A nanobody against a Mesorhizobium ANTAR domain-containing protein

The target is an ANTAR domain-containing protein from Mesorhizobium, possibly a single domain of it. Its site is mostly helical, with a cluster of acidic side chains beside a largely nonpolar stretch that runs into a loop and strand.

Target sequence: MSHEVEERRLEMLIEQYVEVRKKRHDVVSVRQAASAVLTVMKACPVSRSELNDMIAASAVAHGLGVAFDAQQSPPQFSISR

Starting nanobody: EVQLLESGGGLVQPGGSLRLSCAASGRTDSIVLWGWFRQAPGKGREFVATIAAKKDGTYYGDSVKGRFTISRDNSKNTAYLQMNSLRAEDTAVYYCAASVDPYRLGLGEKYYSYWGQGTQVTVSS

Modelled complex:
Amino acid sequence: MSHEVEERRLEMLIEQYVEVRKKRHDVVSVRQAASAVLTVMKACPVSRSELNDMIAASAVAHGLGVAFDAQQSPPQFSISR
Amino acid sequence: EVQLLESGGGLVQPGGSLRLSCAASGRTDSIVLWGWFRQAPGKGREFVATIAAKKDGTYYGDSVKGRFTISRDNSKNTAYLQMNSLRAEDTAVYYCAASVDPYRLGLGEKYYSYWGQGTQVTVSS
């Protein structure tokens, strides 16, 4: 599987995720979107920082707001899970 | 094909303001995202801001959020960058960029196919 094929698959998954939210005029959570994409696509061809940027750019292109979270683990999750 | 021409750079004191313009020609209907980037001496090109060409979405780099405003005027095929509360660290060559593939989107320079020549902004007392 070439790197270019995996990047195209990633781009399509991001577009699908963002397109669903376009109909509700939502704000896209970058953290939630990245988590959803990585649940489907175990071998991500780009860094987490680049994944976040791709999600933000797609949201902007669709006229949606962007909520950006730090990419370190959320403090609440590190305690009990 | 898209051609981009920047203007509005110059010398300004700290705390001052400048407005950059980027006029597009050619197949301007293909633009998906307008972008502004900047490059300070000895550094890589840094993302500044993006705006959708046909929607209301915007996004800003952390270092400029709250001080810079990106906008566009589709009747003039032009994007703008209003820069307020300028600081010495804003000194850079500013580049306008255009993304034209709605299925290949990102904030890094590799996602923008067309670039202007750059306009110098110098913030100095």

Numbering is sequential along each chain, not by an antibody scheme. All structures and binding effects here are computed, not measured. Each round edits the reference, the best design so far, and edits carry forward only where stated.

Round 1. The thing to know about G57S is that it strengthens the predicted interaction. In CDR2, Gly57 only grazes target Val60 and Gly63. Serine rests against both and hydrogen-bonds to the Val60 backbone, which probably helps anchor the binder's loop at the end of the helix. G57S enters the reference.

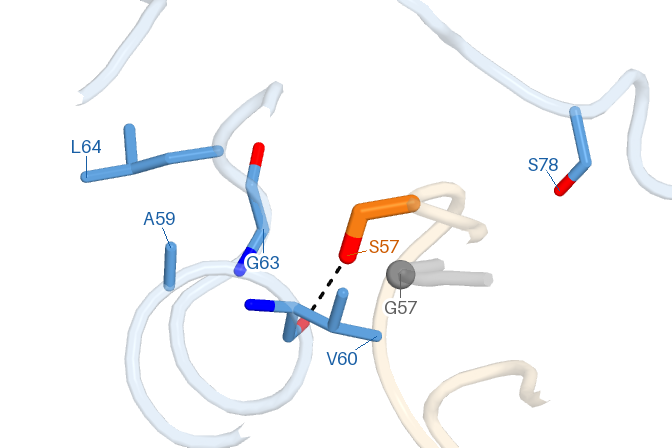
G57S, with the old side chain in gray, the new in orange, and target residues including Val60, Gly63 and Leu64 in blue. The close-ups each come from a single predicted structure, whose polar contacts are dashed; the text counts only contacts that most of the models share.

Round 2. The L33I/K55R/L105M variant should bind much less tightly than the reference, by prediction. Binder Leu33 (CDR1) and Leu105 (CDR3) together cover target Ala57, Ser58, Val60 and Ala61, while Lys55 (CDR2) meets target His62 and Gly63. Conservative as the edits look, the variant cannot be placed reliably, so no new contacts explain the loss.

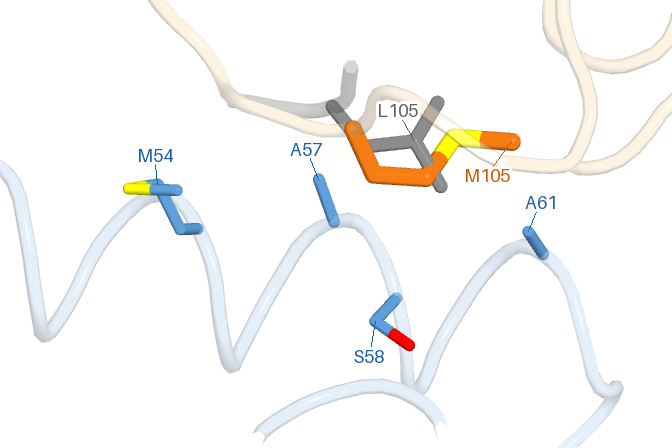
L105M beside target Met54, Ala57, Ser58 and Ala61.

Round 3. What T50N/D56G/Y111F does to modelled binding is reduce it sharply. In CDR2, Thr50 lies against target Val60, which the more polar asparagine hardly reaches, and position 56 makes no lasting contact either way. In CDR3, Phe111 trades a hydrogen bond with target Glu50 for contact with Met54. Binder Leu33 also loses target Ala57 and Val60. Poorer nonpolar coverage may be responsible, but no single edit is isolated.

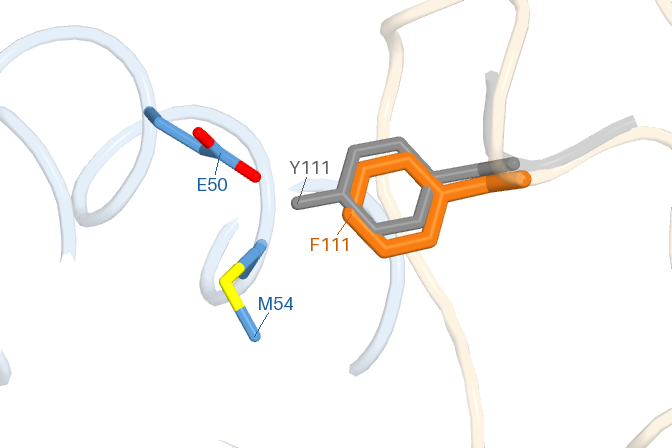
Y111F with target Glu50 and Met54.

Round 4. Here the variant is A52I, and its predicted binding is far weaker than the reference's. Ala52 in CDR2 sits against target Val60, and with isoleucine no dependable complex emerges. The gap probably fits a methyl group but not a larger, branched side chain.

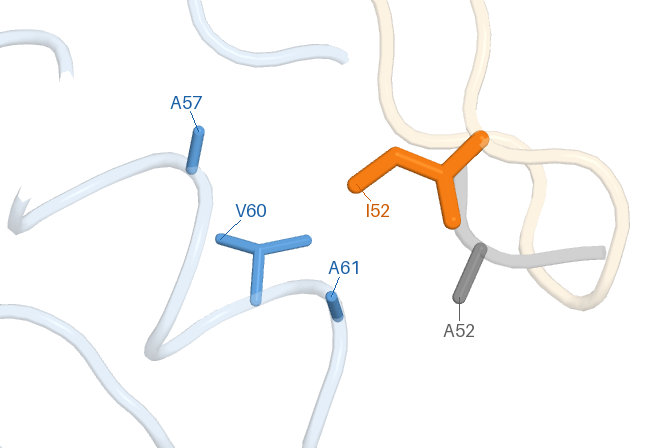
A52I near target Ala57, Val60 and Ala61.

Round 5. Taken alone, Y111F leaves the predicted interaction about where it is. Removing the hydroxyl costs the hydrogen bond to target Glu50, but the ring settles against target Met54, apparently an even trade. This points to the other edits, or the combination, as the trouble in round 3. The reference keeps Tyr111.

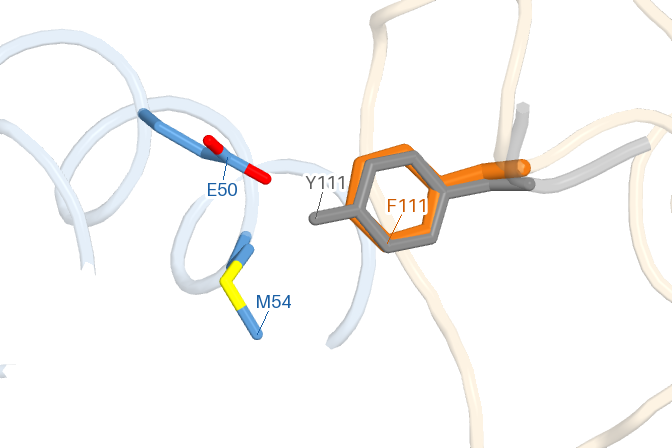
Y111F alongside target Glu50 and Met54.

Round 6. The Y59W variant is expected to bind less tightly than the reference. Tyr59 in CDR2 spans target Ala56, Val66 and Phe68, and tryptophan keeps only the last two. Binder Leu33 loses target Ala57, and binder Thr50 loses target Val60. The hydrogen bond from binder Ser57 moves to the target's Leu64 backbone. The larger ring seems to shift the interface, at a cost that a new salt bridge from binder Arg104 to target Glu11 does not repay.

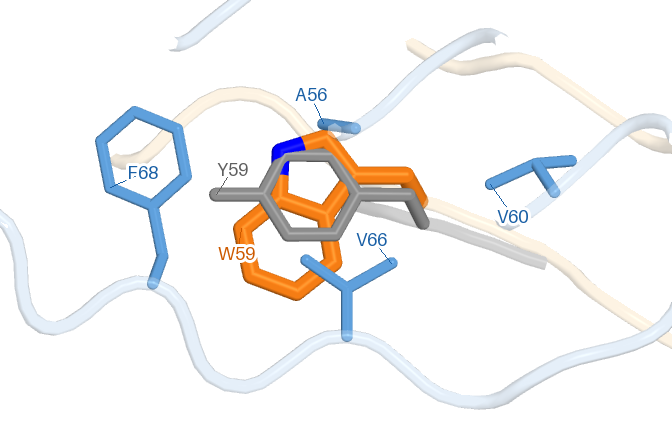
Y59W among target Ala56, Val60, Val66 and Phe68.

Round 7. What S57V/G106Y/Y111R does to computed binding is greatly reduce it. The edits remove the hydroxyls of binder Ser57 and Tyr111, residues that hydrogen-bond to target Val60 and Glu50. They also put a ring where Gly106 in CDR3 skims target Asp53, Met54 and Ala57. With no trustworthy placement of the variant, these effects cannot be separated.

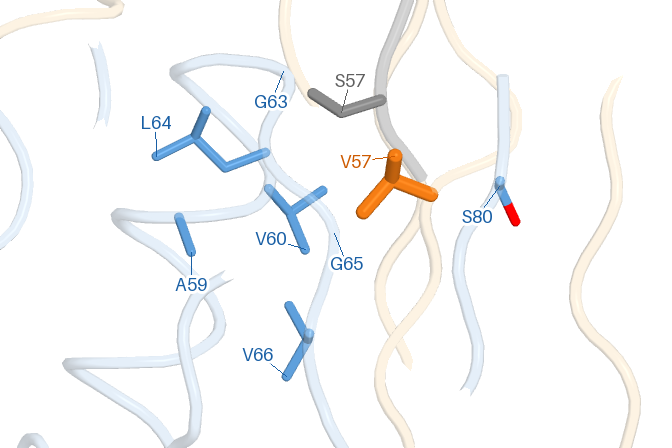
S57V near target Val60, Gly63, Leu64 and Val66.

Round 8. For D56S/K110R/Y111F, predicted binding is stronger than the reference's. In CDR3, Lys110 forms a salt bridge with target Glu50, whereas arginine's broader charged group bridges both Glu7 and Glu50. Binder Phe111 gives up tyrosine's hydrogen bond but touches target Glu50 and Met54, and binder Arg104 gains a salt bridge to target Glu11. Binder position 56 still has no stable contact. Better pairing with the acidic cluster is a plausible reason, though no one edit can claim it. All three enter the reference.

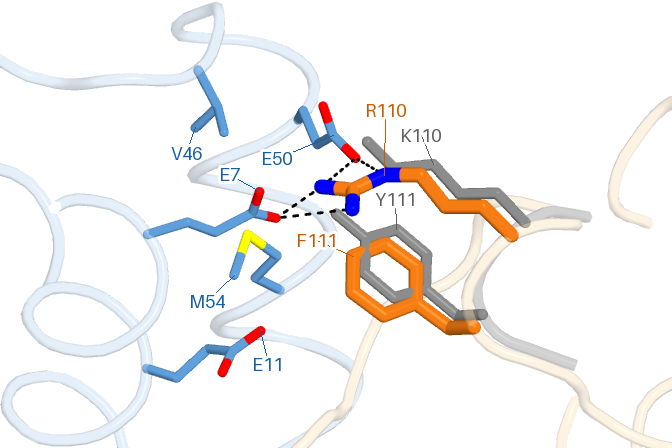
Y111F and K110R with target Glu7, Glu11, Glu50 and Met54.

Round 9. The thing to know about T58I/L107F/F111T is that it severely weakens the modelled interaction. Ile58 in CDR2 loses threonine's faint contact with target Val60. In CDR3, Phe107 adds target Ala56 to leucine's Asp53 and Ala57, while Thr111 lets go of target Glu50 and Met54. Binder Arg104 loses target Glu11, and binder Leu105 leaves target Ala57 for Glu11, Ile14 and Met54, suggesting a displaced loop.

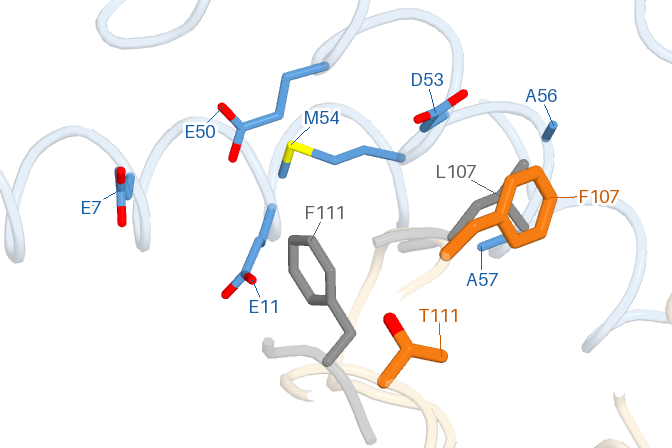
L107F and F111T with target Glu50, Asp53, Met54, Ala56 and Ala57.

Round 10. The Y103H variant is predicted to bind more tightly than the reference. Tyr103 in CDR3 merely brushes target Glu11 and Glu15. Histidine hydrogen-bonds to Glu15, and binder Leu105 gains target Ala61. The smaller ring probably positions a donor better for that carboxylate. Y103H is carried forward.

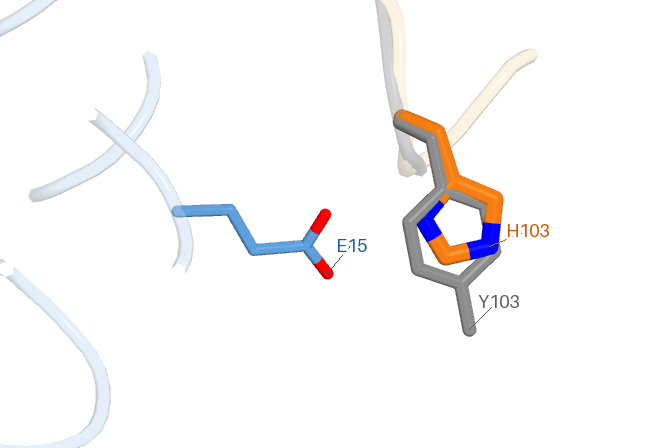
Y103H with target Glu15.

Round 11. What L105F does to predicted binding is essentially nothing. Phenylalanine keeps leucine's contacts with target Ala57, Ser58 and Ala61 and reaches Glu15, but binder His103 loses its hydrogen bond to that glutamate. Gain and loss may cancel, and the reference keeps Leu105.

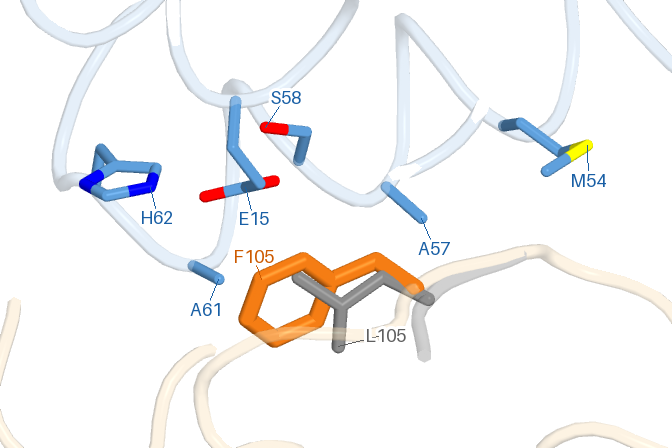
L105F near target Glu15, Ala57, Ser58 and Ala61.

Round 12. The variant assessed here is V32Y/T50I/R110Y, and its computed binding is weaker than the reference's. Tyr32 in CDR1 loses valine's light touch on target Ala61, while binder Ile50 keeps target Val60 and adds Ala57. Binder Tyr110 replaces the salt bridges to target Glu7 and Glu50 with a hydrogen bond to Glu50. The lost charge may matter, but is not tested alone.

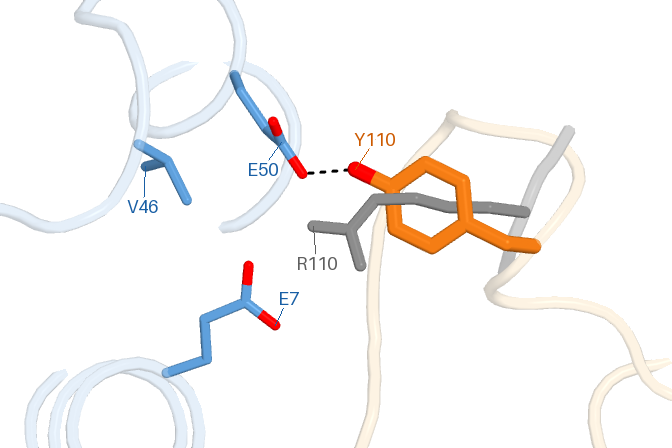
R110Y with target Glu7, Val46 and Glu50.

Round 13. On its own, L107F weakens the predicted interaction. The ring again adds target Ala56 to Asp53 and Ala57, but binder Leu105 loses target Ala61, and binder Lys55 comes near the like-charged target Lys22. Extra bulk seems to disturb the fit elsewhere, and may account for part of the loss in round 9.

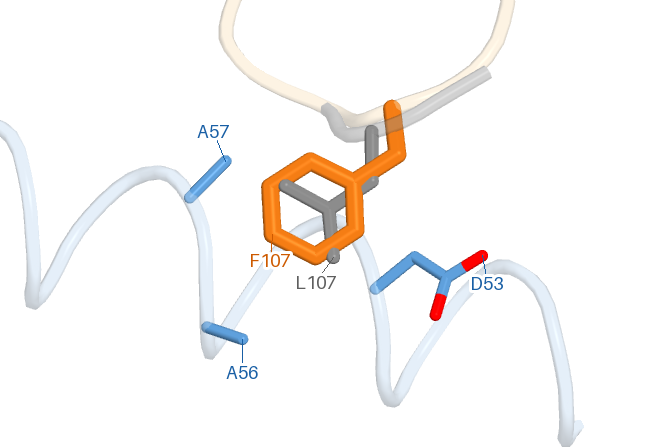
L107F beside target Asp53, Ala56 and Ala57.

Round 14. The G106L variant is expected to bind far less tightly than the reference. Binder Gly106 lies just over target Asp53, Met54 and Ala57, and the leucine variant has no convincing bound arrangement. There is probably no room for a large side chain, or the loop needs glycine's backbone freedom. Either would also fit round 7.

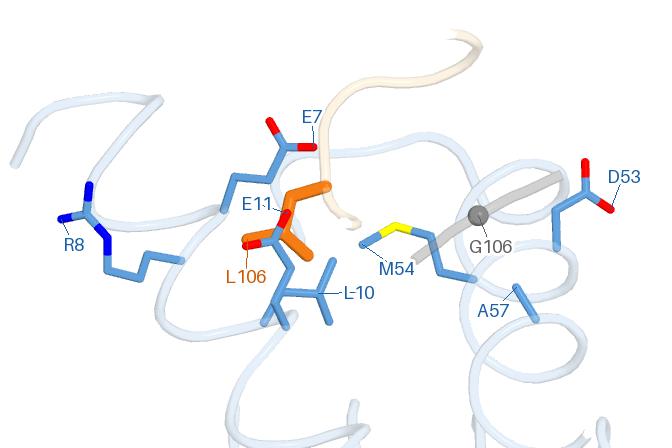
G106L laid onto the reference's pose, with target Glu11, Asp53, Met54 and Ala57.

Round 15. What L33M/S57T/G106I does to modelled binding is cut it steeply. In the reference, Leu33 covers target Ala57, Val60 and Ala61, and binder Ser57 now hydrogen-bonds to the target backbone at Gly63 and Leu64. The variant's placement is too uncertain to give contacts. Replacing binder Gly106 could suffice, given round 14, so the other edits cannot be judged.

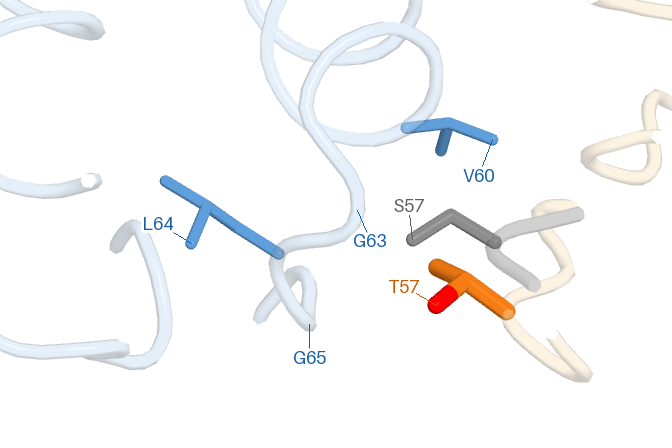
S57T near target Val60, Gly63, Leu64 and Gly65.

Round 16. With I51L, predicted binding is on par with the reference's. Either side chain leaves this CDR2 residue in only marginal contact with target Val60, so the swap probably changes little. The reference keeps Ile51.

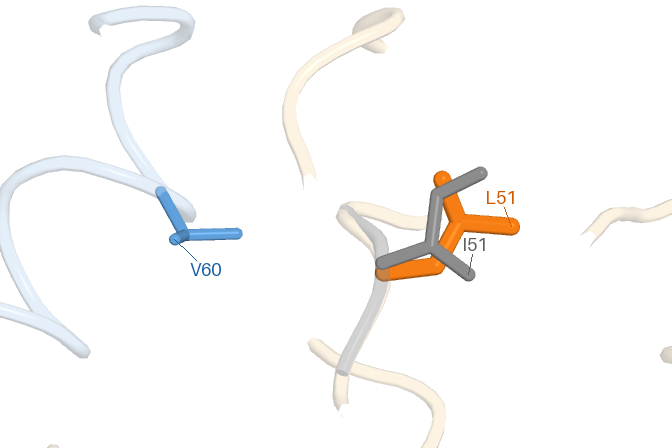
I51L with target Val60.

Round 17. The thing to know about L105N/L107V/F111Y is that it weakens the computed interaction. Binder Asn105 loses target Ala61, and binder Val107 loses target Ala57. Binder Tyr111 leaves target Met54 to hydrogen-bond with Glu11. In CDR2, Thr50 and Tyr59 lose target Val60 and Val66 respectively, though Tyr59 gains a hydrogen bond to target Asp53. The new polar contacts apparently do not make up for the lost nonpolar ones.

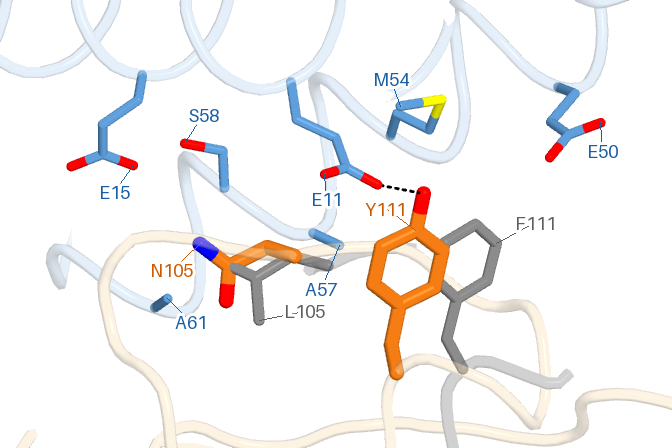
L105N and F111Y with target Glu11, Met54, Ala57, Ser58 and Ala61.

The best design is the round 10 reference, D56S/G57S/Y103H/K110R/Y111F. It has a confidently modelled interface and is predicted to bind far better than the start.

Final sequence: EVQLLESGGGLVQPGGSLRLSCAASGRTDSIVLWGWFRQAPGKGREFVATIAAKKSSTYYGDSVKGRFTISRDNSKNTAYLQMNSLRAEDTAVYYCAASVDPHRLGLGERFYSYWGQGTQVTVSS

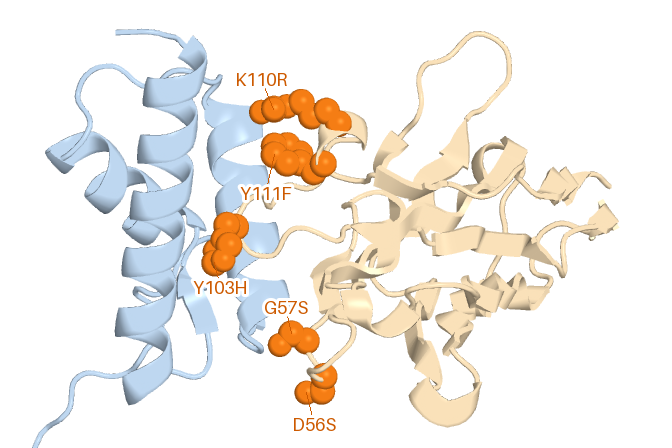
The whole final complex, with the target in pale blue, the binder in pale orange and side chains that differ from the start as orange spheres.

The predictions favor a close nonpolar fit over target Ala57, Val60 and Ala61, supplied by binder Leu33, Thr50, Ala52, Leu105 and Leu107. Beside it, they favor a small hydrogen-bonding residue, binder Ser57, against the target backbone, and binder Tyr59 over target Ala56 and Val66. The acidic cluster appears to want positive charges and donors from CDR3: Arg110 for target Glu7 and Glu50, Arg104 for target Glu11, and His103 for target Glu15. Binder position 111 accepts phenylalanine or tyrosine, and 105 tolerates phenylalanine.

The clearest thing to avoid is added bulk at binder positions 52 and 106, followed by 59 and 107. Losing the charge at 110, the ring at 111 or the nonpolar reach of 105 and 107 also looks unfavorable, though that evidence comes only from combined edits.